# A minibinder for small ribosomal subunit protein bS6

The target was small ribosomal subunit protein bS6 from a Lentisphaerota bacterium.

Target sequence: MNGVEPMMKKYDALYIFVNAPKDEGLDNLIEKVGAEITRLGGELVGSETLGKRNFARPMRKRDSGVYIRIRFAIEPDKIAALRARYAIMEEVFRVQILSVDERREQLVIDQAARRKAKAEAAAADAEEAAADADDDDSDDDR

Starting binder: SLDQLEFALDILDFVKNNKNGSPSTVLFVLQVIEQELQHVPDDPDVSPETRRTLKDVIRKIEREIDGEGPDDIDEIYDQLEDLI

In silico complex, binder last:
């Protein structure tokens, strides 16, 4: 009886694609690199297209690439095999894989939400103060 | 190590131009930059001036990742650009 299941970890990967086809082909590239993850028993969580960027200087005779973030879960001992597969894919110019610290990420998200709520409350107070001032001045001047 | 600086500059440009992007995306990009740069100061071919600047840049990036202070992304970008 197997009483221990494999531990899956979450990762974020930055992909740089070169020689990418026009818009409709980008989804196929994402599907292609994602298929390597699922072939190794991983699970896709999401993707985000960061956009096309011109390199600060040409790298390996290329001026630009398309930058994509893919989040996935996979057993950590499969990461080496995943990297080896991407190394031979001509479309994948570069890949950087980071483990996800969900606790840290949640703290950053919570801080941003608190800053937004504070800014909205300050704007509402300023709007209320301005409305009170305008009403007093307008009524008196009539 | 020049390749590493150029890569870092390219992805830092994303943060510079998308300062209002999602907090998760900004954190991810800064962590990629840190991972790329963290060992460049240890390269014996790096000049003392470049080593000092990179250590300062890495410290600023680490503070942003830890949420400990407002860093000027434009300043970090300019520091890296001057090294190339």
């Amino acid at each position: 009886m197997n009483g221990v299941e494999p531990m899956m970890k979450k990762y974020d990967a930055l992909y740089i694609f070169v020689n990418a086809p026009k818009d409709e082909g980008l989804d196929n590239l994402i599907e292609k690199v994602g298929a390597e993850i699922t072939r190794l028993g991983g699970e896709l969580v999401g993707s985000e297209t960061l956009g096309k960027r011109n390199f600060a200087r040409p790298m390996r005779k290329r001026d630009s690439g398309v930058y994509i973030r893919i989040r996935f879960a996979i057993e950590p001992d499969k990461i080496a095999a995943l990297r080896a597969r991407y190394a031979i894919m001509e479309e994948v110019f570069r890949v950087q894989i980071l483990s996800v610290d969900e606790r840290r990420e949640q703290l950053v998200i919570d801080q941003a939400a608190r800053r937004k709520a504070k800014a909205e409350a300050a704007a509402a107070d300023a709007e209320e103060a301005a409305a009170d001032a305008d009403d007093d001045d307008s009524d008196d001047d009539r | 190590s020049l390749d590493q600086l150029e890569f870092a500059l390219d992805i830092l440009d994303f943060v510079k131009n998308n300062k209002n992007g999602s907090p998760s995306t900004v954190l991810f990009v800064l962590q990629v930059i840190e991972q790329e740069l963290q060992h460049v100061p240890d390269d014996p071919d790096v000049s003392p001036e470049t080593r000092r600047t990179l250590k300062d840049v890495i410290r600023k990036i680490e503070r942003e990742i830890d949420g400990e202070g407002p860093d000027d992304i434009d300043e970090i970008y300019d520091q890296l650009e001057d090294l190339i």

All structures and binding outcomes described here came from computation, and none was measured in an experiment.

## Helices 1 and 2 against the target's sheet

The first variant, F7M, ranked about level with the starting design, which remained the running best. In the binder's helix 1, Phe7 had rested against the target's Leu14, Ile16, Arg94 and Gln96. Methionine held on to Ile16 and Arg94, so a long, flexible nonpolar chain seemed an adequate substitute in this setting.

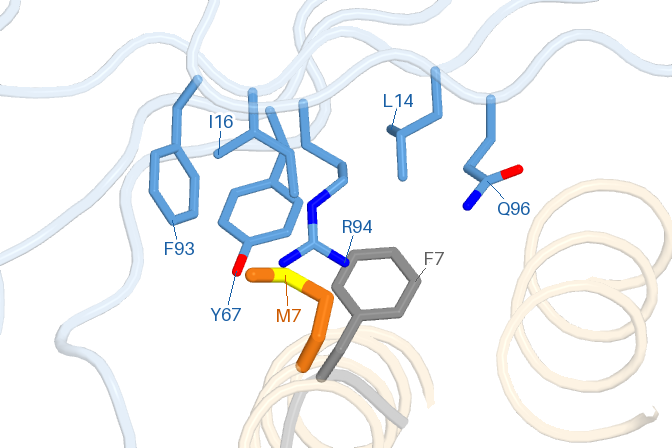
The F7M swap, with the old side chain in gray, the new one in orange and target residues including Leu14, Ile16, Arg94 and Gln96 in blue. Dashes in these pictures mark polar contacts in a single prediction; the text follows the consensus of the predictions, so the two can differ.

For T25E, in helix 2, the predicted effect was neutral, and the swap was dropped. Threonine had hydrogen-bonded to the target's Glu48. Glutamate instead put a negative charge beside that acid, but also lay against the target's Leu50, which may have offset the repulsion.

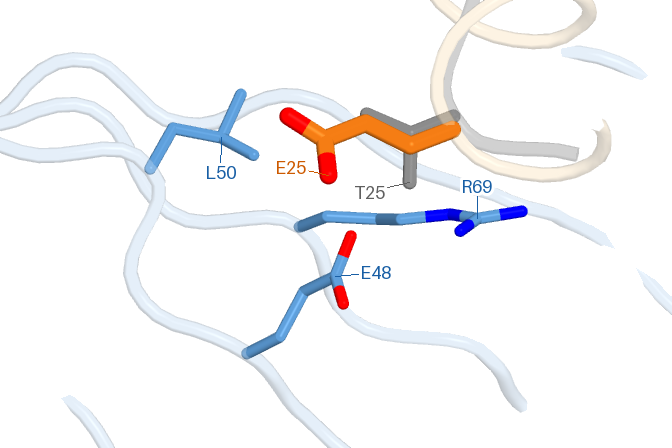
T25E beside the target's Glu48, Leu50 and Arg69.

P23V likewise left the ranking essentially unchanged and was not kept. Proline had touched Ala112 in a target helix, and valine reached both Ala112 and Arg115. Nearby, the binder's Ser24 and Leu27 lost their hold on the target's Glu105, suggesting an even trade.

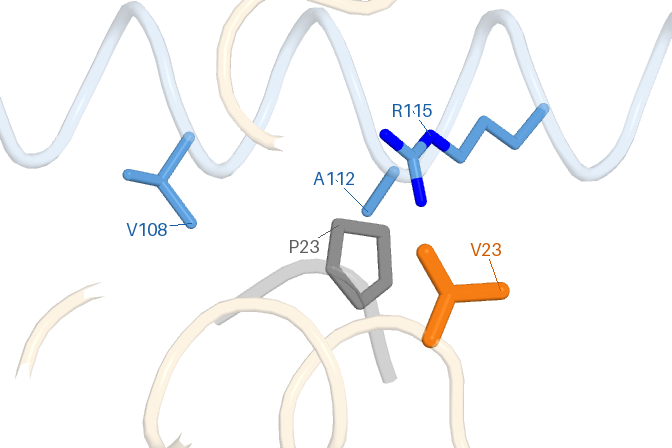
P23V with the target's Val108, Ala112 and Arg115.

I11F+Q31K+V32A outperformed the starting design in silico and became the running best, with all three swaps carried forward. Phe11 kept isoleucine's contacts with the target's Leu14 and Tyr67 and added Ile16, plausibly covering that hydrophobic patch more fully. Gln31 had only grazed the target's Leu98, whereas Lys31 hydrogen-bonded to the backbone of Ser99. Ala32 gave up most of valine's packing against the sheet.

Elsewhere, the binder's Asp3 formed a salt bridge with the target's Arg60, and Phe7 moved from the target's Leu14 toward Met59. No single swap could be credited with the gain.

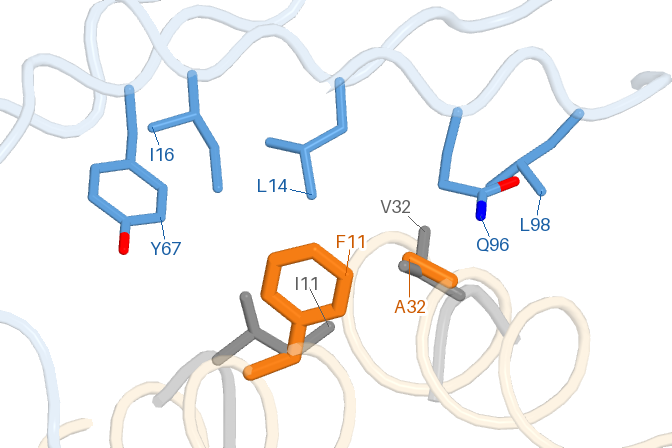
I11F and V32A among the target's Leu14, Ile16, Tyr67, Gln96 and Leu98.

## Helix 1, the target's arginine-rich loop and neighboring sites

D10N brought a large predicted loss and was discarded. The binder's Asp10 had formed a salt bridge with the target's Arg53 and hydrogen bonds to Tyr67 and the Ala56 backbone, while lying against Phe55 and Met59. Asparagine preserved the packing and the backbone bond but lost Arg53 and Tyr67. Since the two side chains are nearly the same shape, the negative charge was probably what mattered.

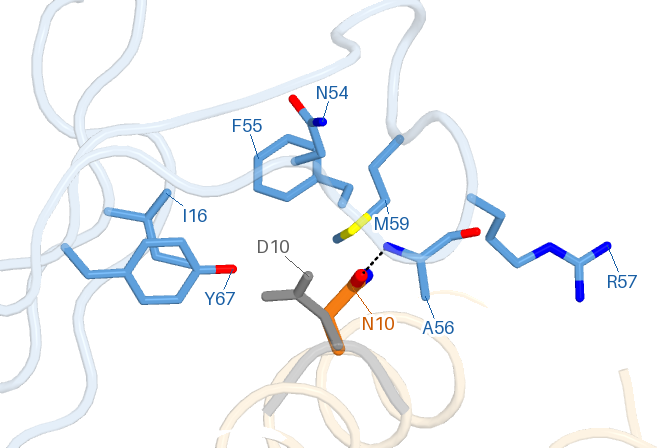
D10N near the target's Phe55, Ala56, Met59 and Tyr67.

The calculation strongly disfavored F7Y+F28H+E36A, so the running best stood. In that design, Phe7 sat among the target's Ile16, Met59, Arg60, Phe93 and Arg94. Tyr7 gained a hydrogen bond to Gln96 but left Met59, Arg60 and Phe93. Phe28 had covered the target's Asp12, Ala13, Leu14, Arg69 and Leu98, while the more polar His28 engaged only Asp12. Ala36 could not replace glutamate's salt bridge to the target's Arg94. Any of these changes could have contributed.

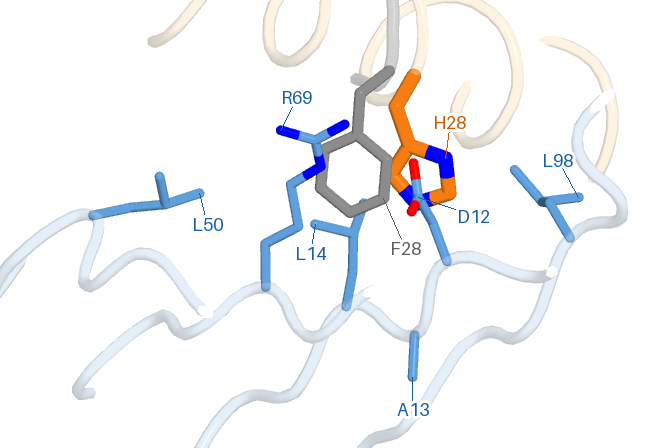
F28H with the target's Asp12, Ala13, Leu14, Arg69 and Leu98.

F7L ranked far worse than the running best and was set aside. Leucine retained the target's Met59 and Arg94 but not Ile16, Arg60 or Phe93, and the binder's Phe11 also slipped off the target's Ile16 and Tyr67. Leucine may have lacked the reach of phenylalanine or methionine, although methionine had been tried only in the starting design, where the surroundings differed.

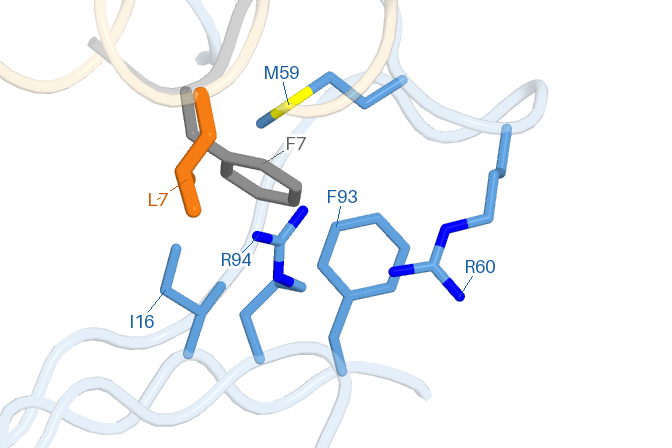
F7L among the target's Ile16, Met59, Arg60, Phe93 and Arg94.

With D13E+F14M+E36R, the predicted effect was strongly negative, and nothing was carried forward. The binder's Asp13 had paired with the target's Arg53, but the longer Glu13 merely brushed Asn54. Met14 stayed on the target's Leu50 and exchanged phenylalanine's contact with Arg53 for one with Tyr67. Arg36 still hydrogen-bonded to the target's Gln96, but its reversed charge ended the salt bridge to Arg94. Weaker engagement of both target arginines was a plausible cause.

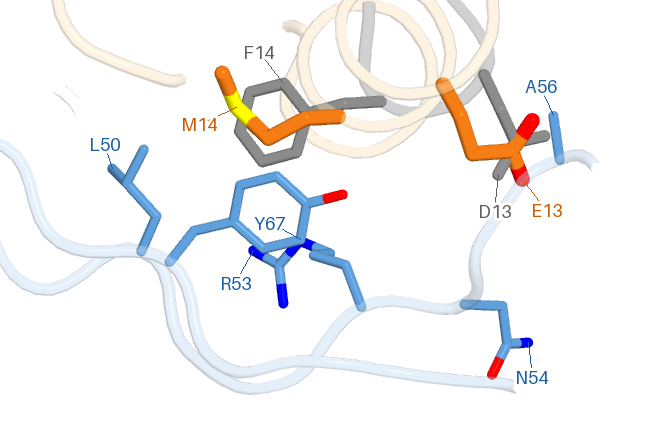
F14M and D13E beside the target's Leu50, Arg53, Asn54, Ala56 and Tyr67.

L9E+D10F+A32F underperformed by a wide margin in silico and was dropped. The binder's Leu9 had been peripheral, and Glu9 found no lasting partner. Phe10 lost the whole polar network of aspartate and touched only the target's Gly51. Phe32 made fuller contact than alanine, lying against the target's Leu14 and Gln96. Given the D10N result, the missing aspartate was the leading suspect.

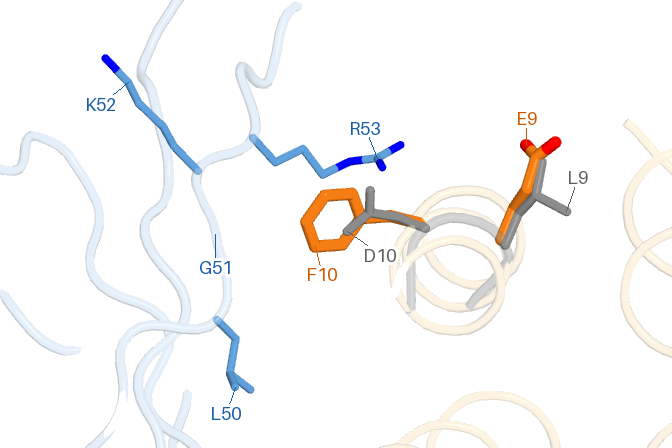
D10F and L9E near the target's Leu50, Gly51, Lys52 and Arg53, with the old binder laid onto the new pose.

A large predicted loss followed F7Y+L27M+I84G, leaving the running best in place. Tyr7 retained only the target's Met59 and Arg94, perhaps because its hydroxyl fitted poorly where phenylalanine had sat. Met27 added the target's Arg104 to leucine's contacts with Glu105 and Val108. At the binder's C terminus, Gly84 had no side chain to replace isoleucine against the target's Arg57. The individual effects could not be separated.

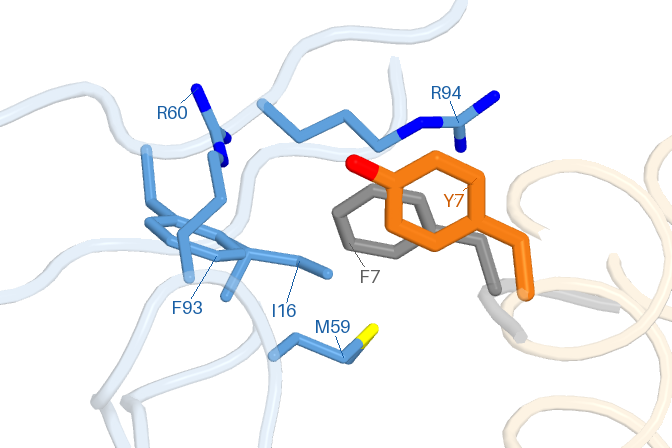
F7Y with the target's Ile16, Met59, Arg60, Phe93 and Arg94.

F7Y+K31H+Q35F ranked worse and was not adopted. Tyr7 again touched just Met59 and Arg94 on the target. The shorter His31 lost lysine's bond to the target's Ser99 backbone. Phe35 lay against the target's Gln96 and Leu98, as glutamine had, but could not reproduce its hydrogen bonds to Gln96 and the Ile97 backbone. Both the poorer fit at position 7 and the missing polar contacts may have counted.

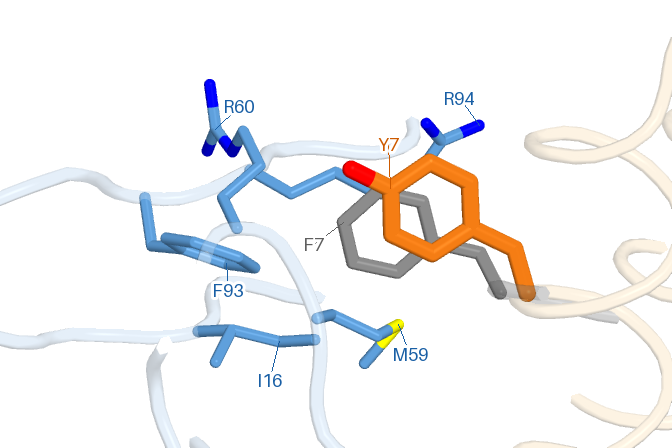
F7Y in this variant, surrounded by the target's Ile16, Met59, Arg60, Phe93 and Arg94.

## Helix 2 and the outer edges of the interface

The calculation was indifferent to E68G, which was not kept. Glu68, in a binder loop, had made only glancing contact with the target's Arg115, and glycine made no steady contact. The opposite charges had apparently contributed little at this edge.

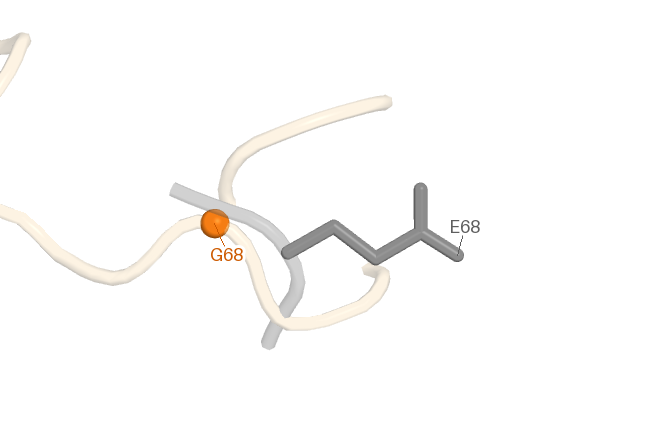
E68G, with no target residue close enough to be drawn.

L27V+A32G+E36A was heavily disfavored by the calculation and was discarded. All three swaps shortened side chains on helix 2. Val27 kept the target's Val108 but lost Glu105, and Gly32, like alanine, hardly met the sheet. Ala36 gave up the salt bridge to the target's Arg94 and the hydrogen bond to Gln96. Glycine also tends to destabilize helices, which may have added to the cost of the lost contacts.

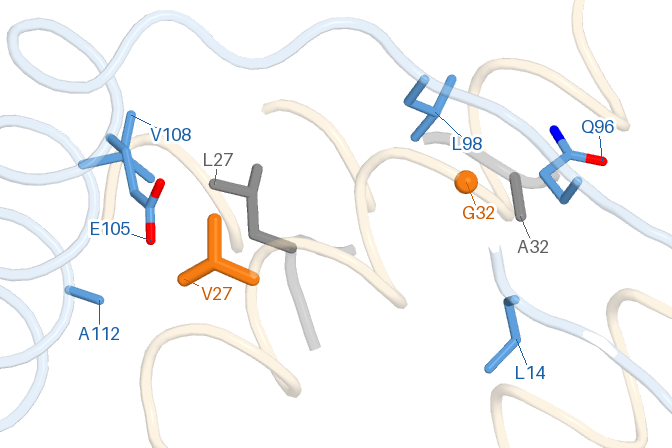
L27V and A32G near the target's Leu14, Gln96, Leu98, Glu105 and Val108.

The predicted effect of Q35Y+E36Q+D66E was negative, and the running best stayed. Tyr35 rested on the target's Leu98 without glutamine's hydrogen bonds. Gln36 reduced the salt bridge with the target's Arg94 to a hydrogen bond and let go of Gln96. In helix 3, Glu66 preserved aspartate's salt bridge to the target's Arg104, so the two helix 2 swaps were the likelier source of the loss.

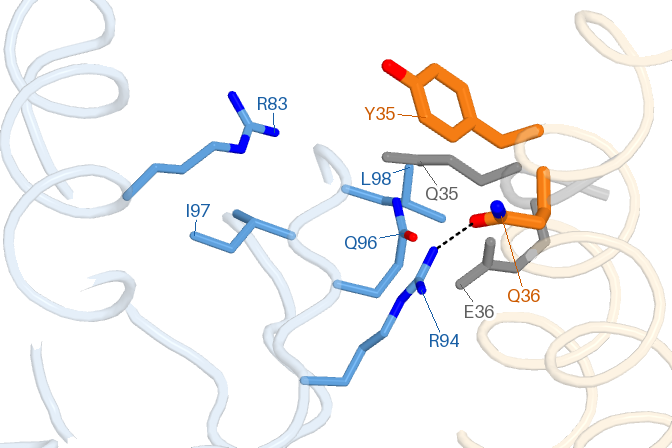
Q35Y and E36Q beside the target's Arg94, Gln96, Ile97 and Leu98.

G67Q gave neither a predicted gain nor a loss and was left behind. The backbone of the binder's Gly67 had hydrogen-bonded to the target's Arg115, whereas glutamine leaned on Val108. One peripheral contact seemed about as useful as the other.

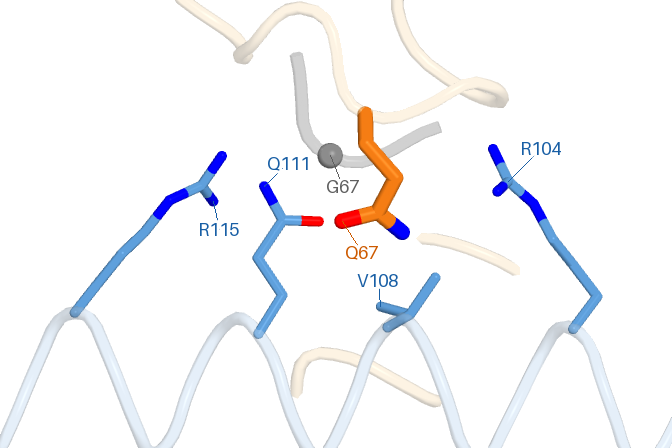
G67Q with the target's Arg104, Val108, Gln111 and Arg115.

F28G fell far below the running best in silico and was dropped. Where the ring had spanned the target's sheet from Asp12 to Leu98, glycine only skimmed Leu14 and Leu98. The binder's Lys31 and Gln35 also lost their bonds to the target backbone. Removing the side chain altogether may have left a gap and loosened helix 2.

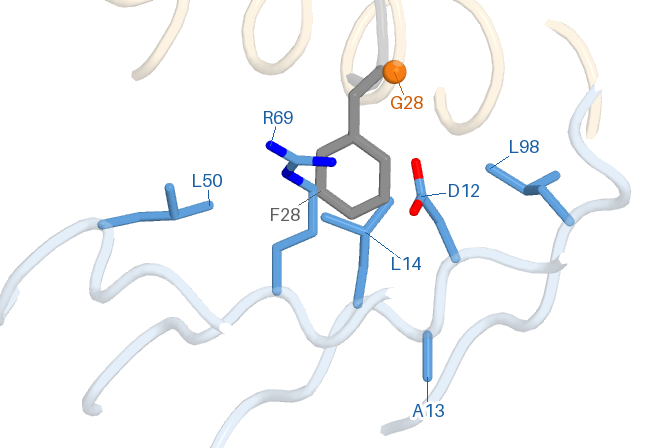
F28G over the target's Asp12, Ala13, Leu14, Arg69 and Leu98.

D10M+Q35T+I84D produced a large predicted loss and was not retained. Met10 still lay against the target's Phe55 and Met59 but made none of aspartate's polar contacts, and the binder's Asp13 lost the target's Arg53 too. Thr35 kept glutamine's packing without its hydrogen bonds. Asp84 added a salt bridge to the target's Arg57, which did not rescue the variant. The result was consistent with a need for charge at position 10.

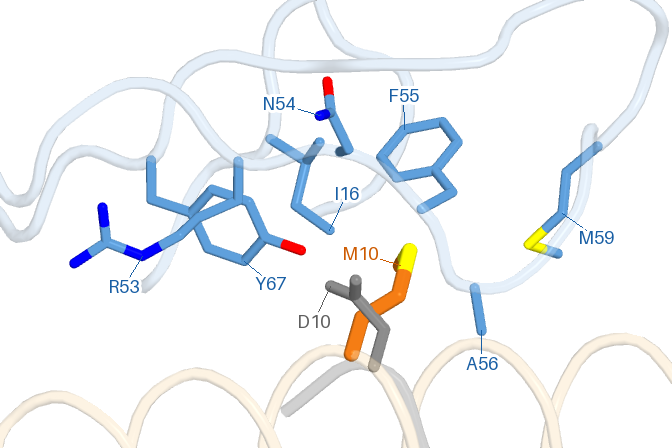
D10M among the target's Arg53, Phe55, Ala56, Met59 and Tyr67.

F28V ranked better and became the running best. Of phenylalanine's target partners, valine kept only Asp12, and the binder's Gln35 lost its hydrogen bond to the target's Gln96. Along helix 2, however, Pro23, Ser24 and Thr25 gained packing against the target's Ala112, Glu105 and Leu50, respectively. These contacts did not fully explain the gain, since each had also appeared in losing variants. Possibly a compact nonpolar side chain let the helix settle while providing support that glycine could not.

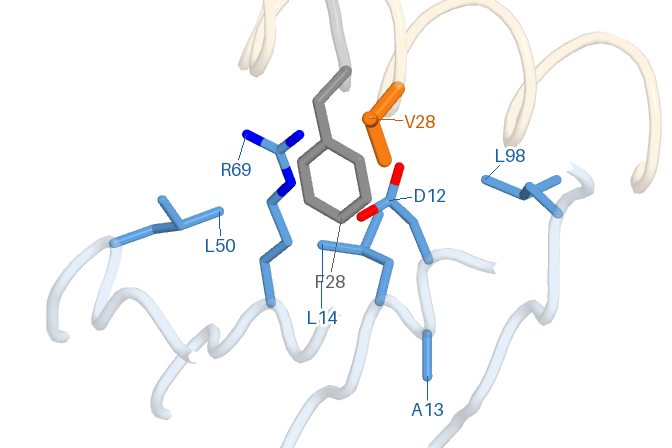
F28V with the target's Asp12, Leu14, Leu50, Arg69 and Leu98.

## The whole interface

The best design overall carried I11F+F28V+Q31K+V32A. It ranked far better than the starting binder, and its interface was predicted with confidence.

Final binder: SLDQLEFALDFLDFVKNNKNGSPSTVLVVLKAIEQELQHVPDDPDVSPETRRTLKDVIRKIEREIDGEGPDDIDEIYDQLEDLI

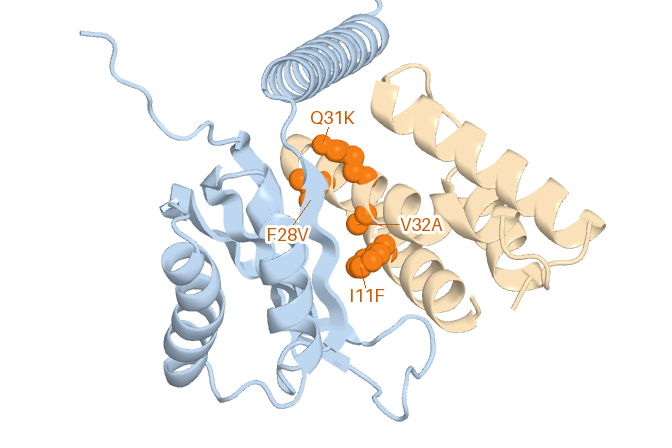
The final complex, with the target in pale blue, the binder in pale orange and the side chains that differ from the start as orange spheres.

On the binder's helix 1, the predictions favor acidic side chains facing the target's arginines, flanked by aromatic rings. Asp10 had the clearest support, linking the target's Arg53, Tyr67 and Ala56 backbone, and every variant that replaced it ranked far worse. Asp13 also paired with the target's Arg53, and Asp3 with Arg60 and Arg94. Phe7 was preferred between the target's Ile16, Met59 and Phe93, while Phe11 covered Leu14, Ile16 and Tyr67, and Phe14 met Leu50 and Arg53.

On helix 2, the predictions favor compact valine at position 28 over phenylalanine or glycine. The best design also used Ala32 against the sheet, Lys31 to reach the target's Ser99 backbone, Gln35 against Gln96 and Leu98, and Glu36 to pair with Arg94, although these were tested only in combinations. Binder positions 23, 25, 67 and 68 tolerated the swaps tried.

The calculations argue most directly against neutralizing Asp10, putting leucine at position 7 or stripping position 28 to glycine. They also suggest avoiding tyrosine at 7, aromatic rings at 35 and loss of the acid at 36, each of which appeared only in multi-swap variants with a predicted loss.